# Mutating a minibinder against an Asticcacaulis protein

The target is the Activator of Hsp90 ATPase homologue 1/2-like C-terminal domain-containing protein from Asticcacaulis.

Target sequence: MTRHVTPHTMIITRDLKFAPSVVFKAWADPVAKANWFSGPPDWEAEPHRLDFRVGGEEYSAGGPKGGPMHIMRGVIHEIVPPETGEARIISSFTMHVDETILTVSLATIEFVATATGTKMTLTEQLVFLDGCDHIADREHGTKAMLDMMEAYLSRQ

Starting binder sequence: MSEKNLTKEEKVELLMDEYIEKVIKELLDELEKNGGKMSKEEIKELVLKYLERILKAYVFFFYFF

Computed backbone of the complex, before any changes:
């Protein structure tokens, strides 16, 4: 086993045609987040949990039946709600496959009002552990996750 | 090659390939069963629904990986 740590920073910006409070709620409301941040319906999953407060925890787990379980565990560090100006959420989280930790992340999500909706910026700083440095895959997967959020918003 | 000799990355790719094949087969089976009764827009919506399953799997295999 080769021990190694690979740091990375990614920044993803989306121009969304929804008001900042609407976009923010997709992240803040446990019912909303559980809807769009979920695996396929035919997979095994544990109930998504989100305690949306500073110090609150988030948990998501899912995987194909009979296959490995993919697990995220997070903690919220800062919440600036849209009622007080430009909104922001800062959280840290780990990603696991079964009992093996693969990455540790700090994520900052910013919500800025625009003439047509919201400019949302996700800045994620992370470390990949022990040869799990699939940077392009993680970036593509993160963009796919945000596509799921946008699809959810469009259905509301 | 034995699954015991696969890296974690190779195992995830194999699982993803297997899932894609399953979803495609299910879509084709449903189209064969019901597609003649569906409008072009209904077929498009069905295809997008099945592709969303693949996208969700992709997120869990690669965002969580």
């Amino acid at each position: 086993m080769t021990r190694h740590v690979t740091p990375h920073t990614m920044i993803i910006t989306r121009d969304l045609k929804f008001a900042p409070s609407v976009v923010f709620k997709a992240w803040a409301d446990p019912v909303a987040k559980a809807n769009w941040f979920s695996g396929p319906p035919d997979w095994e999953a544990e109930p998504h949990r989100l305690d949306f407060r500073v110090g609150g925890e988030e948990y998501s787990a899912g995987g194909p039946k009979g296959g490995p379980m993919h697990i995220m565990r997070g903690v919220i560090h800062e919440i600036v709600p849209p009622e007080t100006g430009e909104a922001r959420i800062i959280s840290s989280f780990t990603m696991h496959v079964d009992e093996t930790i693969l990455t540790v992340s700090l994520a900052t999500i910013e919500f800025v009002a625009t003439a047509t909706g919201t400019k949302m910026t996700l800045t994620e700083q992370l470390v990949f552990l022990d040869g799990c440095d699939h940077i392009a895959d993680r970036e593509h997967g993160t963009k796919a996750m945000l596509d799921m959020m946008e699809a959810y918003l469009s259905r509301q | 090659m034995s699954e015991k000799n696969l890296t974690k990355e190779e195992k995830v790719e194999l699982l993803m390939d297997e899932y894609i094949e399953k979803v495609i087969k299910e879509l084709l089976d449903e189209l064969e069963k019901n597609g003649g009764k569906m409008s072009k827009e209904e077929i498009k919506e069905l295809v997008l629904k099945y592709l969303e399953r693949i996208l969700k799997a992709y997120v869990f295999f690669f965002y969580f990986f």

All structures and binding outcomes here are computed predictions, and none has been tested by experiment.

## F65Q

Problem: How does the F65Q mutant stack up against the starting design on predicted binding?

Solution: Far ahead of it. Phe65, the binder's last residue, rests against target His134. Gln65 gives up that contact and hydrogen-bonds through its backbone to target Thr103 and Arg138. Nearby, binder Phe64 gains a backbone bond to target His70, while binder Tyr63 loses one to target Arg138. Since the new bonds use the main chain, removing the ring probably lets the tail settle into a better position. F65Q is carried forward in the running best.

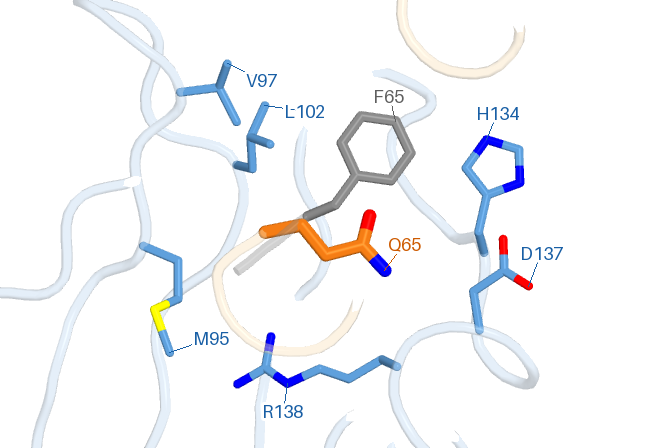
F65Q, with the old side chain in gray, the new one in orange, and target residues including His134 and Arg138 in blue. Here and below, any dashes link polar atoms that lie close in one sampled model; some don't hold up in repeat predictions, and the text doesn't count them.

## F64L

Problem: Sort F64L into one of three predicted bins: stronger binder, weaker binder, or no change.

Solution: No change. Binder Phe64, in the tail, lies among target Phe37, Ser60, His70, Met72 and Met95. Leucine trades Ser60 for Ile71 and keeps the rest, including the backbone bond to His70. This largely hydrophobic pocket seems not to require an aromatic ring. The running best keeps Phe64.

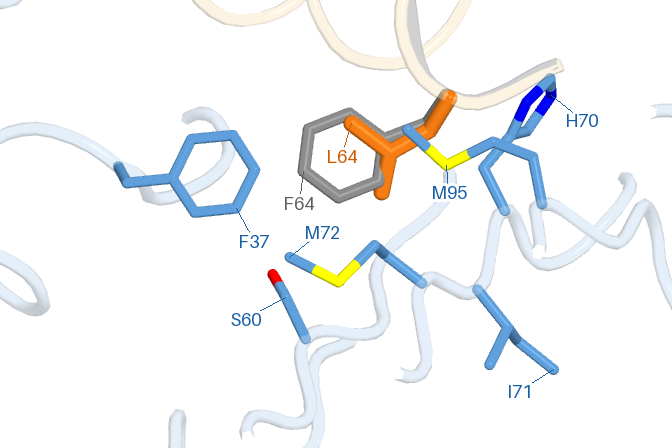
F64L among target Phe37, His70, Met72 and Met95.

## K56Y

Problem: Tag the expected binding of the K56Y mutant as better, worse, or a tie.

Solution: Worse, by a wide margin. Lys56, on the binder's second helix, hydrogen-bonds to target Ser38 and lies along Gly39, Pro40 and Met148. The mutant cannot be placed reliably on the target, so its contacts are unknown. A broad, rigid ring may fit poorly where a slender, flexible chain sits. The mutation is dropped.

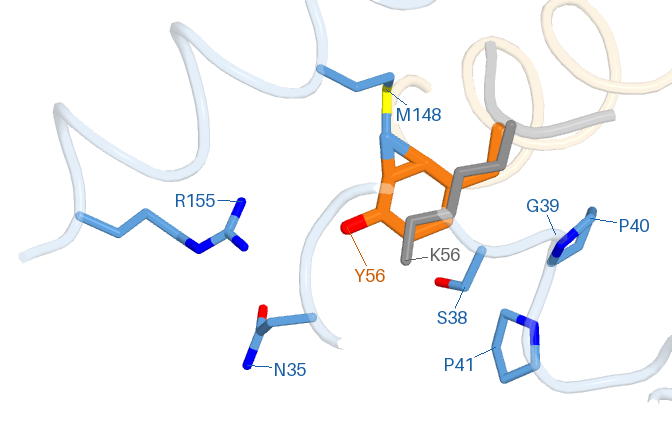
K56Y with target Ser38, Gly39, Pro40 and Met148.

## L15I

Problem: Rate L15I as positive, negative, or null for predicted affinity.

Solution: Negative, most likely, and strongly so. Leu15, on the binder's first helix, touches target Pro68, whereas isoleucine meets Pro64. Binder Phe60 exchanges its backbone bond to target His70 for a packing contact, and binder Phe61 loses touch with that histidine. Branching closer to the backbone may disturb the seating of these aromatic residues. Leu15 stays.

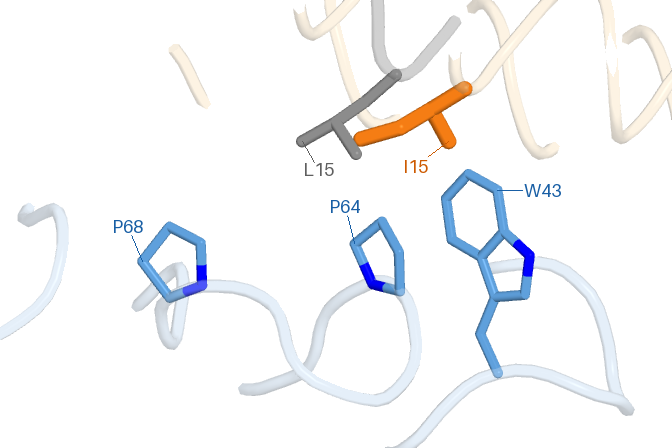
L15I near target Trp43, Pro64 and Pro68.

## E9S

Problem: True or false: E9S is predicted to weaken binding to the target.

Solution: False; modeled binding barely shifts. Glu9, on the binder's first helix, touches and hydrogen-bonds to target His134. Serine keeps the contact without the bond, which suggests that this bond contributes little. The running best is unchanged.

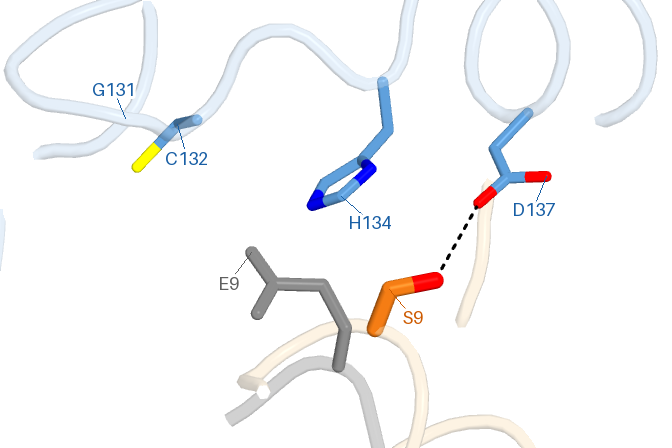
E9S beside target His134 and Asp137.

## K56M

Problem: After the K56M mutation, does predicted binding go down?

Solution: Yes, it goes down. Methionine at binder position 56 preserves lysine's contacts with target Gly39, Pro40 and Met148 but loses the hydrogen bond to Ser38. A chain of similar shape is apparently not enough without a charged, hydrogen-donating tip. The mutation is set aside.

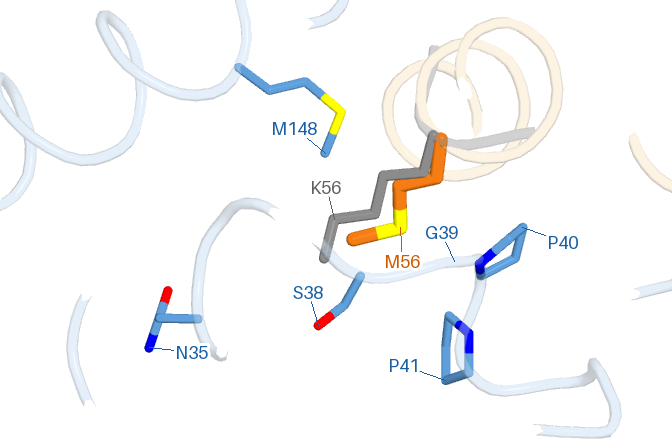
K56M alongside target Ser38, Gly39, Pro40 and Met148.

## R53I

Problem: How does the R53I mutant compare with the running best on computed binding?

Solution: It falls behind. Arg53, on the binder's second helix, forms a salt bridge with target Asp42. Isoleucine leans on target Pro40 instead, and binder Phe61 loses contact with target His70. A small nonpolar contact seems a poor exchange for pairing with the acid in this loop. Arg53 stays.

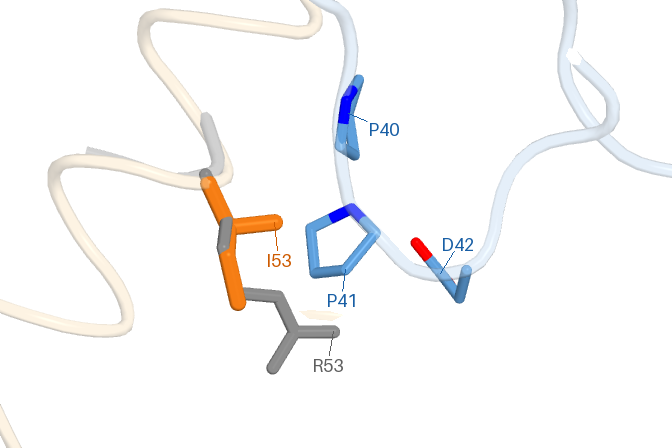
R53I next to target Pro40, Pro41 and Asp42.

## K22H

Problem: Where do the predictions put K22H: stronger binder, weaker binder, or no change?

Solution: A much weaker binder, as modeled. Lys22, on the binder's first helix, also makes a salt bridge with target Asp42. Histidine, shorter and mostly uncharged, only grazes it. Binder Leu55 also loses contact with target Met148. The likely lesson is that Asp42 favors positive partners long enough to reach it. Lys22 stays.

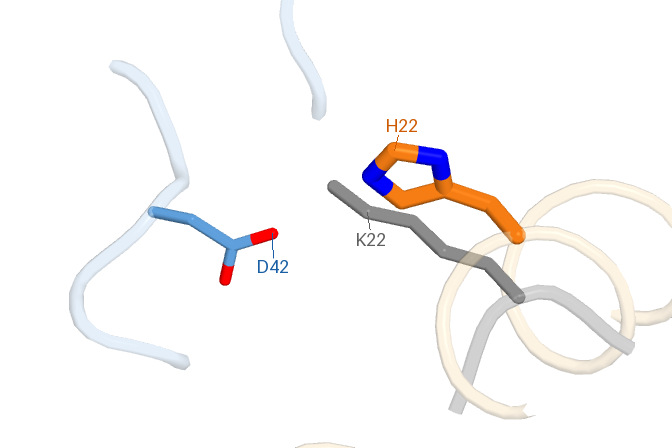
K22H with target Asp42.

## Y63W

Problem: Label the Y63W mutant's predicted binding: better, worse, or a tie.

Solution: Far worse. Tyr63 ends the binder's second helix and nestles among target Phe37, Met95, Gly141, Thr142 and Met145. Tryptophan keeps these, reaches target Phe93, and adds hydrogen bonds to Thr142 and Arg138. However, binder Phe60 loses its backbone bond to target His70, and binder Phe64 and Leu55 part from target Phe37 and Met148, respectively. The larger ring may gain its contacts by displacing its neighbors. Tyr63 stays.

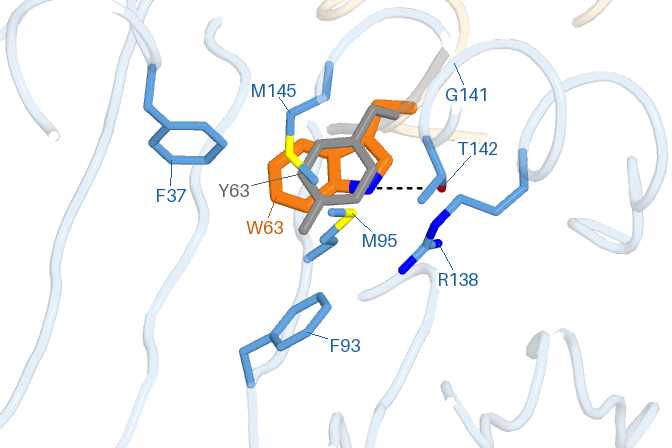
Y63W among target Phe37, Phe93, Met95, Thr142 and Met145.

## K56R

Problem: Is the expected effect of K56R on affinity positive, negative, or null?

Solution: Positive, most likely. Like lysine, binder Arg56 lies along target Gly39, Pro40 and Met148, but it now hydrogen-bonds to the backbone of both Asn35 and Ser38. Binder Arg53 and Ala57 also gain contact with target Pro40. Arginine's forked tip can bridge backbone carbonyls, which plausibly outweighs repulsion from nearby target Arg155. K56R joins F65Q in the running best.

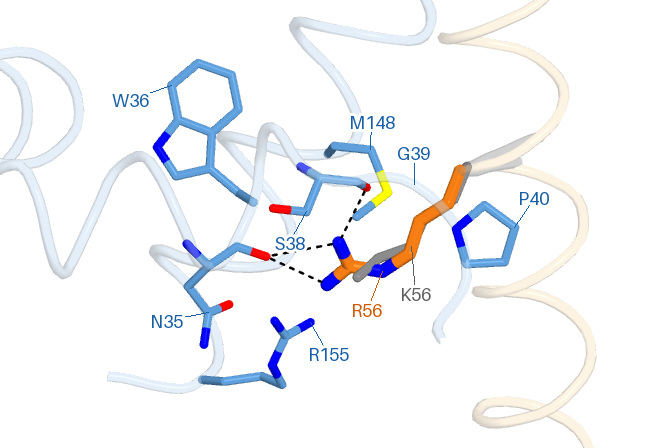
K56R with target Asn35, Ser38, Pro40, Met148 and Arg155.

## E9S on the F65Q/K56R background

Problem: True or false: with binder Arg56 in place, E9S lowers predicted affinity.

Solution: False; it hardly moves. Here binder Ser9 retains both the contact and the hydrogen bond with target His134, and it removes a negative charge near target Asp137. That repulsion appears too mild to matter. The running best keeps Glu9.

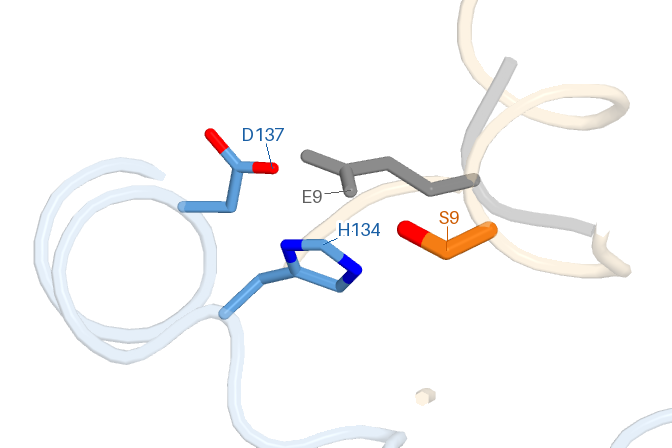
E9S near target His134 and Asp137.

## F64L on the F65Q/K56R background

Problem: Does modeled binding drop when F64L is added to this running best?

Solution: No, it stays level. Binder Leu64 again swaps target Ser60 for Ile71 while holding the other pocket contacts and the backbone bond to His70. Binder Tyr63 picks up target Phe93, with no evident benefit. Either hydrophobic side chain seems to serve, and Phe64 remains.

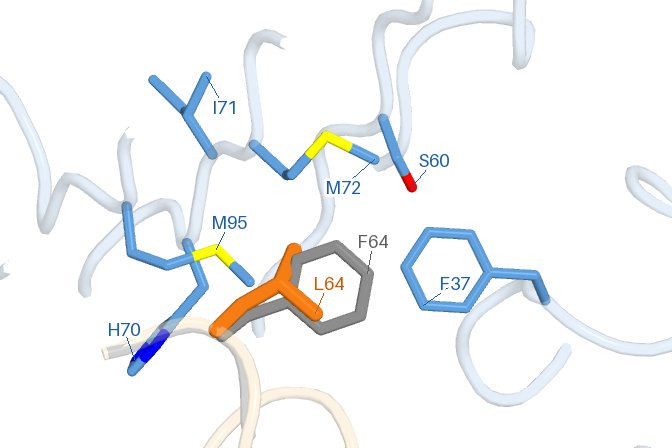
F64L with target Phe37, Ser60, His70, Ile71 and Met95.

## Y63I

Problem: Where does the Y63I mutant stand against the running best on predicted binding?

Solution: Behind it. Binder Ile63 still touches target Met95, Gly141, Thr142 and Met145 and adds a backbone bond to Arg138, but it no longer reaches Phe37. Taken with the tryptophan result, this suggests a pocket matched to tyrosine's size, with isoleucine too short and tryptophan too broad. Tyr63 is retained.

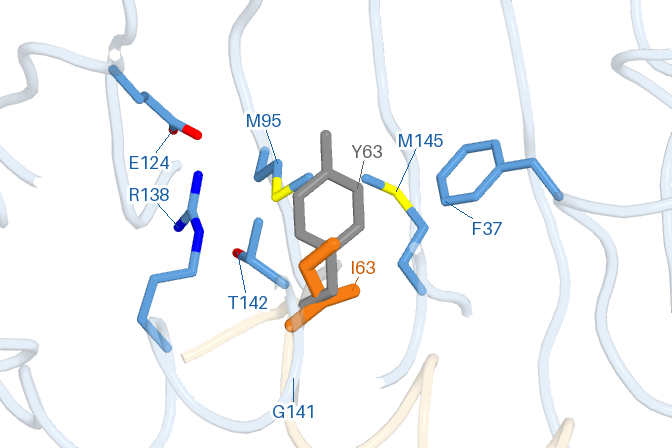
Y63I among target Phe37, Met95, Arg138, Thr142 and Met145.

## F62Y

Problem: Classify the prediction for F62Y as stronger binder, weaker binder, or no change.

Solution: No change. Phe62, on the binder's second helix, lies against target Asp137, and tyrosine does the same. The added hydroxyl finds no bonding partner on the target and may simply face water. The running best keeps Phe62.

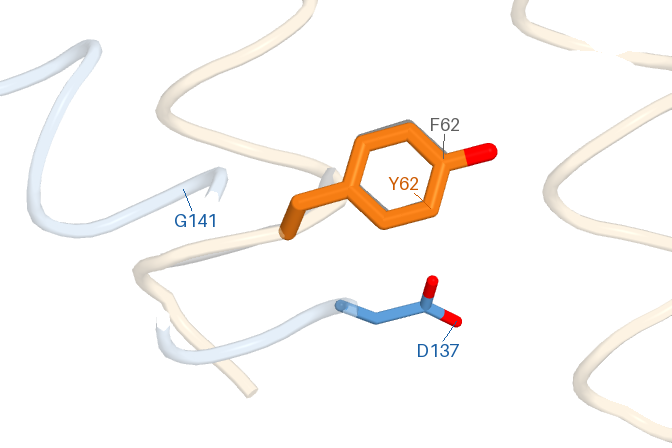
F62Y beside target Asp137 and Gly141.

## F64Y

Problem: Which tag fits the F64Y mutant's computed binding: better, worse, or tie?

Solution: Worse, and markedly so. Binder Tyr64 keeps phenylalanine's pocket contacts, adds target Ile71 and even hydrogen-bonds to Ser60. Yet binder Gln65 loses its backbone bond to target Thr103. Since leucine is tolerated here, the hydroxyl is the likely trouble: it may be costly to bury, or may push the tail out of place. Phe64 stays.

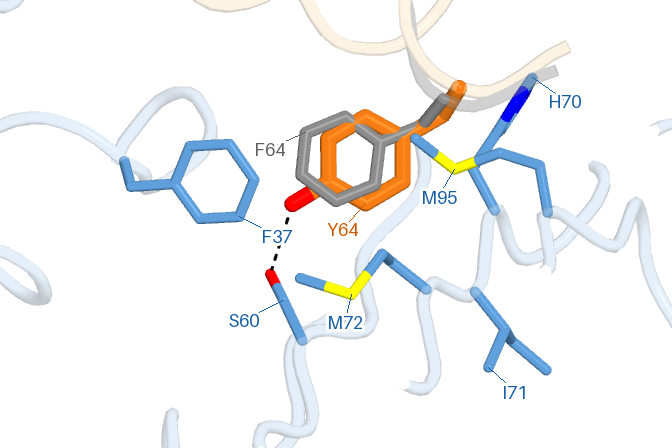
F64Y among target Phe37, Ser60, His70, Met72 and Met95.

## Y58E

Problem: Rate Y58E for modeled affinity: positive, negative, or null.

Solution: Null, most likely. Tyr58, on the binder's second helix, covers His140, Gly141 and Ala144 on a target helix, and glutamate scarcely reaches them. Meanwhile, binder Leu55, Phe62 and Tyr63 gain contacts with target Asp147, His140 and Phe93, respectively. Either the ring adds little or its neighbors compensate. The running best keeps Tyr58.

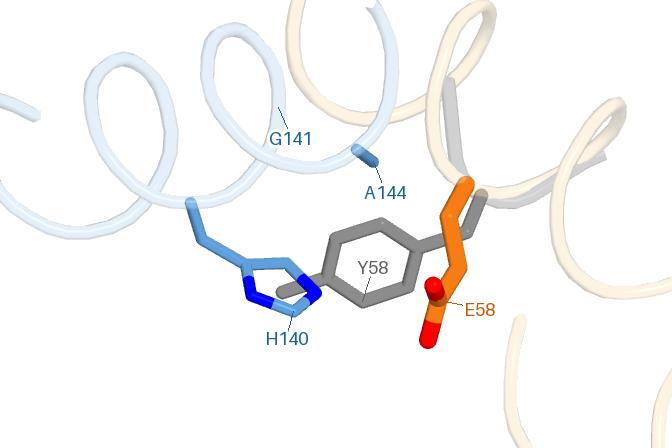
Y58E with target His140, Gly141 and Ala144.

## Q65F

Problem: True or false: Q65F is expected to make the running best a weaker binder.

Solution: True, and the predicted loss is large. Restoring binder Phe65 brings contacts with target Leu102 and His134 but removes the backbone bonds to Thr103 and Arg138. Binder Phe64 also loses its bond to target His70. This mirrors F65Q and supports the idea that anchoring the tail's backbone matters more than packing a terminal ring. Gln65 stays.

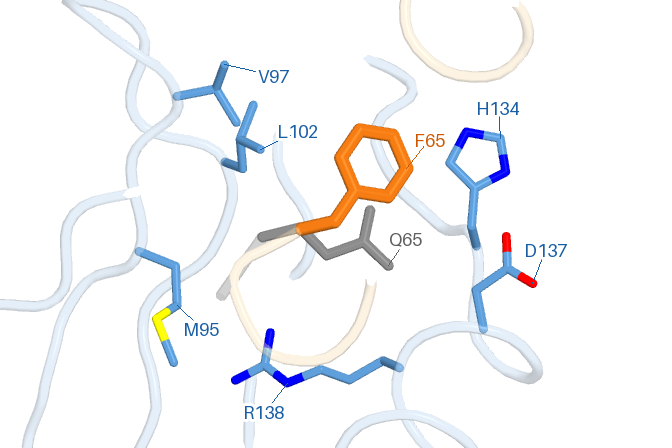
Q65F near target Leu102, His134 and Arg138.

## F61I

Problem: With the F61I mutation, is binding predicted to fall?

Solution: Yes, it falls. Phe61, on the binder's second helix, spans target Trp43, Pro64 and His70, while isoleucine reaches only Trp43. Binder Leu15 also shifts from target Pro68 to Pro64. A wide, flat ring seems better able to bridge these target residues. Phe61 stays.

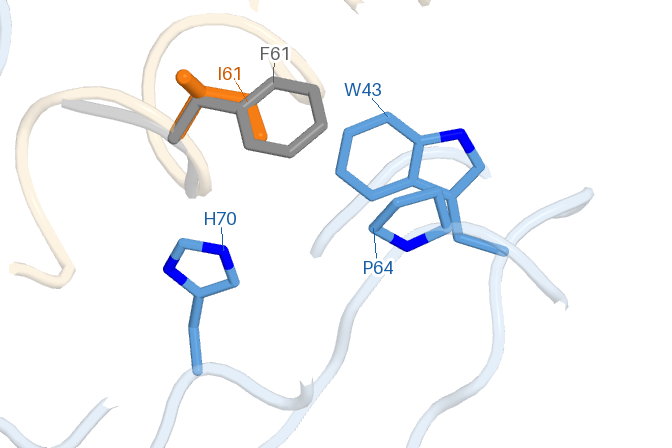
F61I beside target Trp43, Pro64 and His70.

## F65Q/K56R and what the target wants

The best design overall is F65Q/K56R, which has a confidently modeled interface and is predicted to bind far better than the starting design.

Final binder sequence: MSEKNLTKEEKVELLMDEYIEKVIKELLDELEKNGGKMSKEEIKELVLKYLERILRAYVFFFYFQ

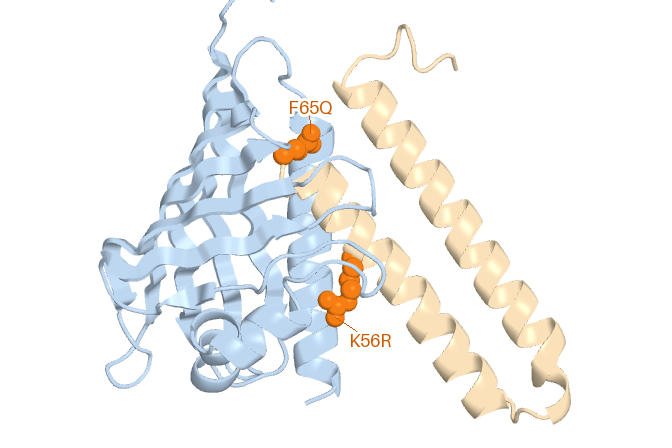
The whole F65Q/K56R complex, with the target in pale blue, the binder in pale orange and the mutated side chains as orange spheres.

The predictions favor a closely fitted hydrophobic cluster at the binder's C-terminal end: phenylalanine at 61 across target Trp43, Pro64 and His70, tyrosine at 63, and phenylalanine or leucine at 64, the latter two positions against target Phe37 and Met95. They prefer glutamine to phenylalanine at 65, apparently because the tail's backbone can then bond to the target, and leucine to isoleucine at 15, beside target Pro68.

Along the target's Asn35 to Asp42 stretch, they favor long, positive side chains: binder Lys22 and Arg53 pairing with target Asp42, and binder Arg56 bonding to the target's backbone. Binder positions 9, 58 and 62 tolerate the substitutions tried.

The predictions argue against removing those positive charges, shrinking the binder's rings at 61 or 63 to isoleucine, enlarging 63 to tryptophan, or adding a hydroxyl at 64. Extra contacts at one residue can come with lost backbone bonds nearby, so each mutation is best judged across the whole interface.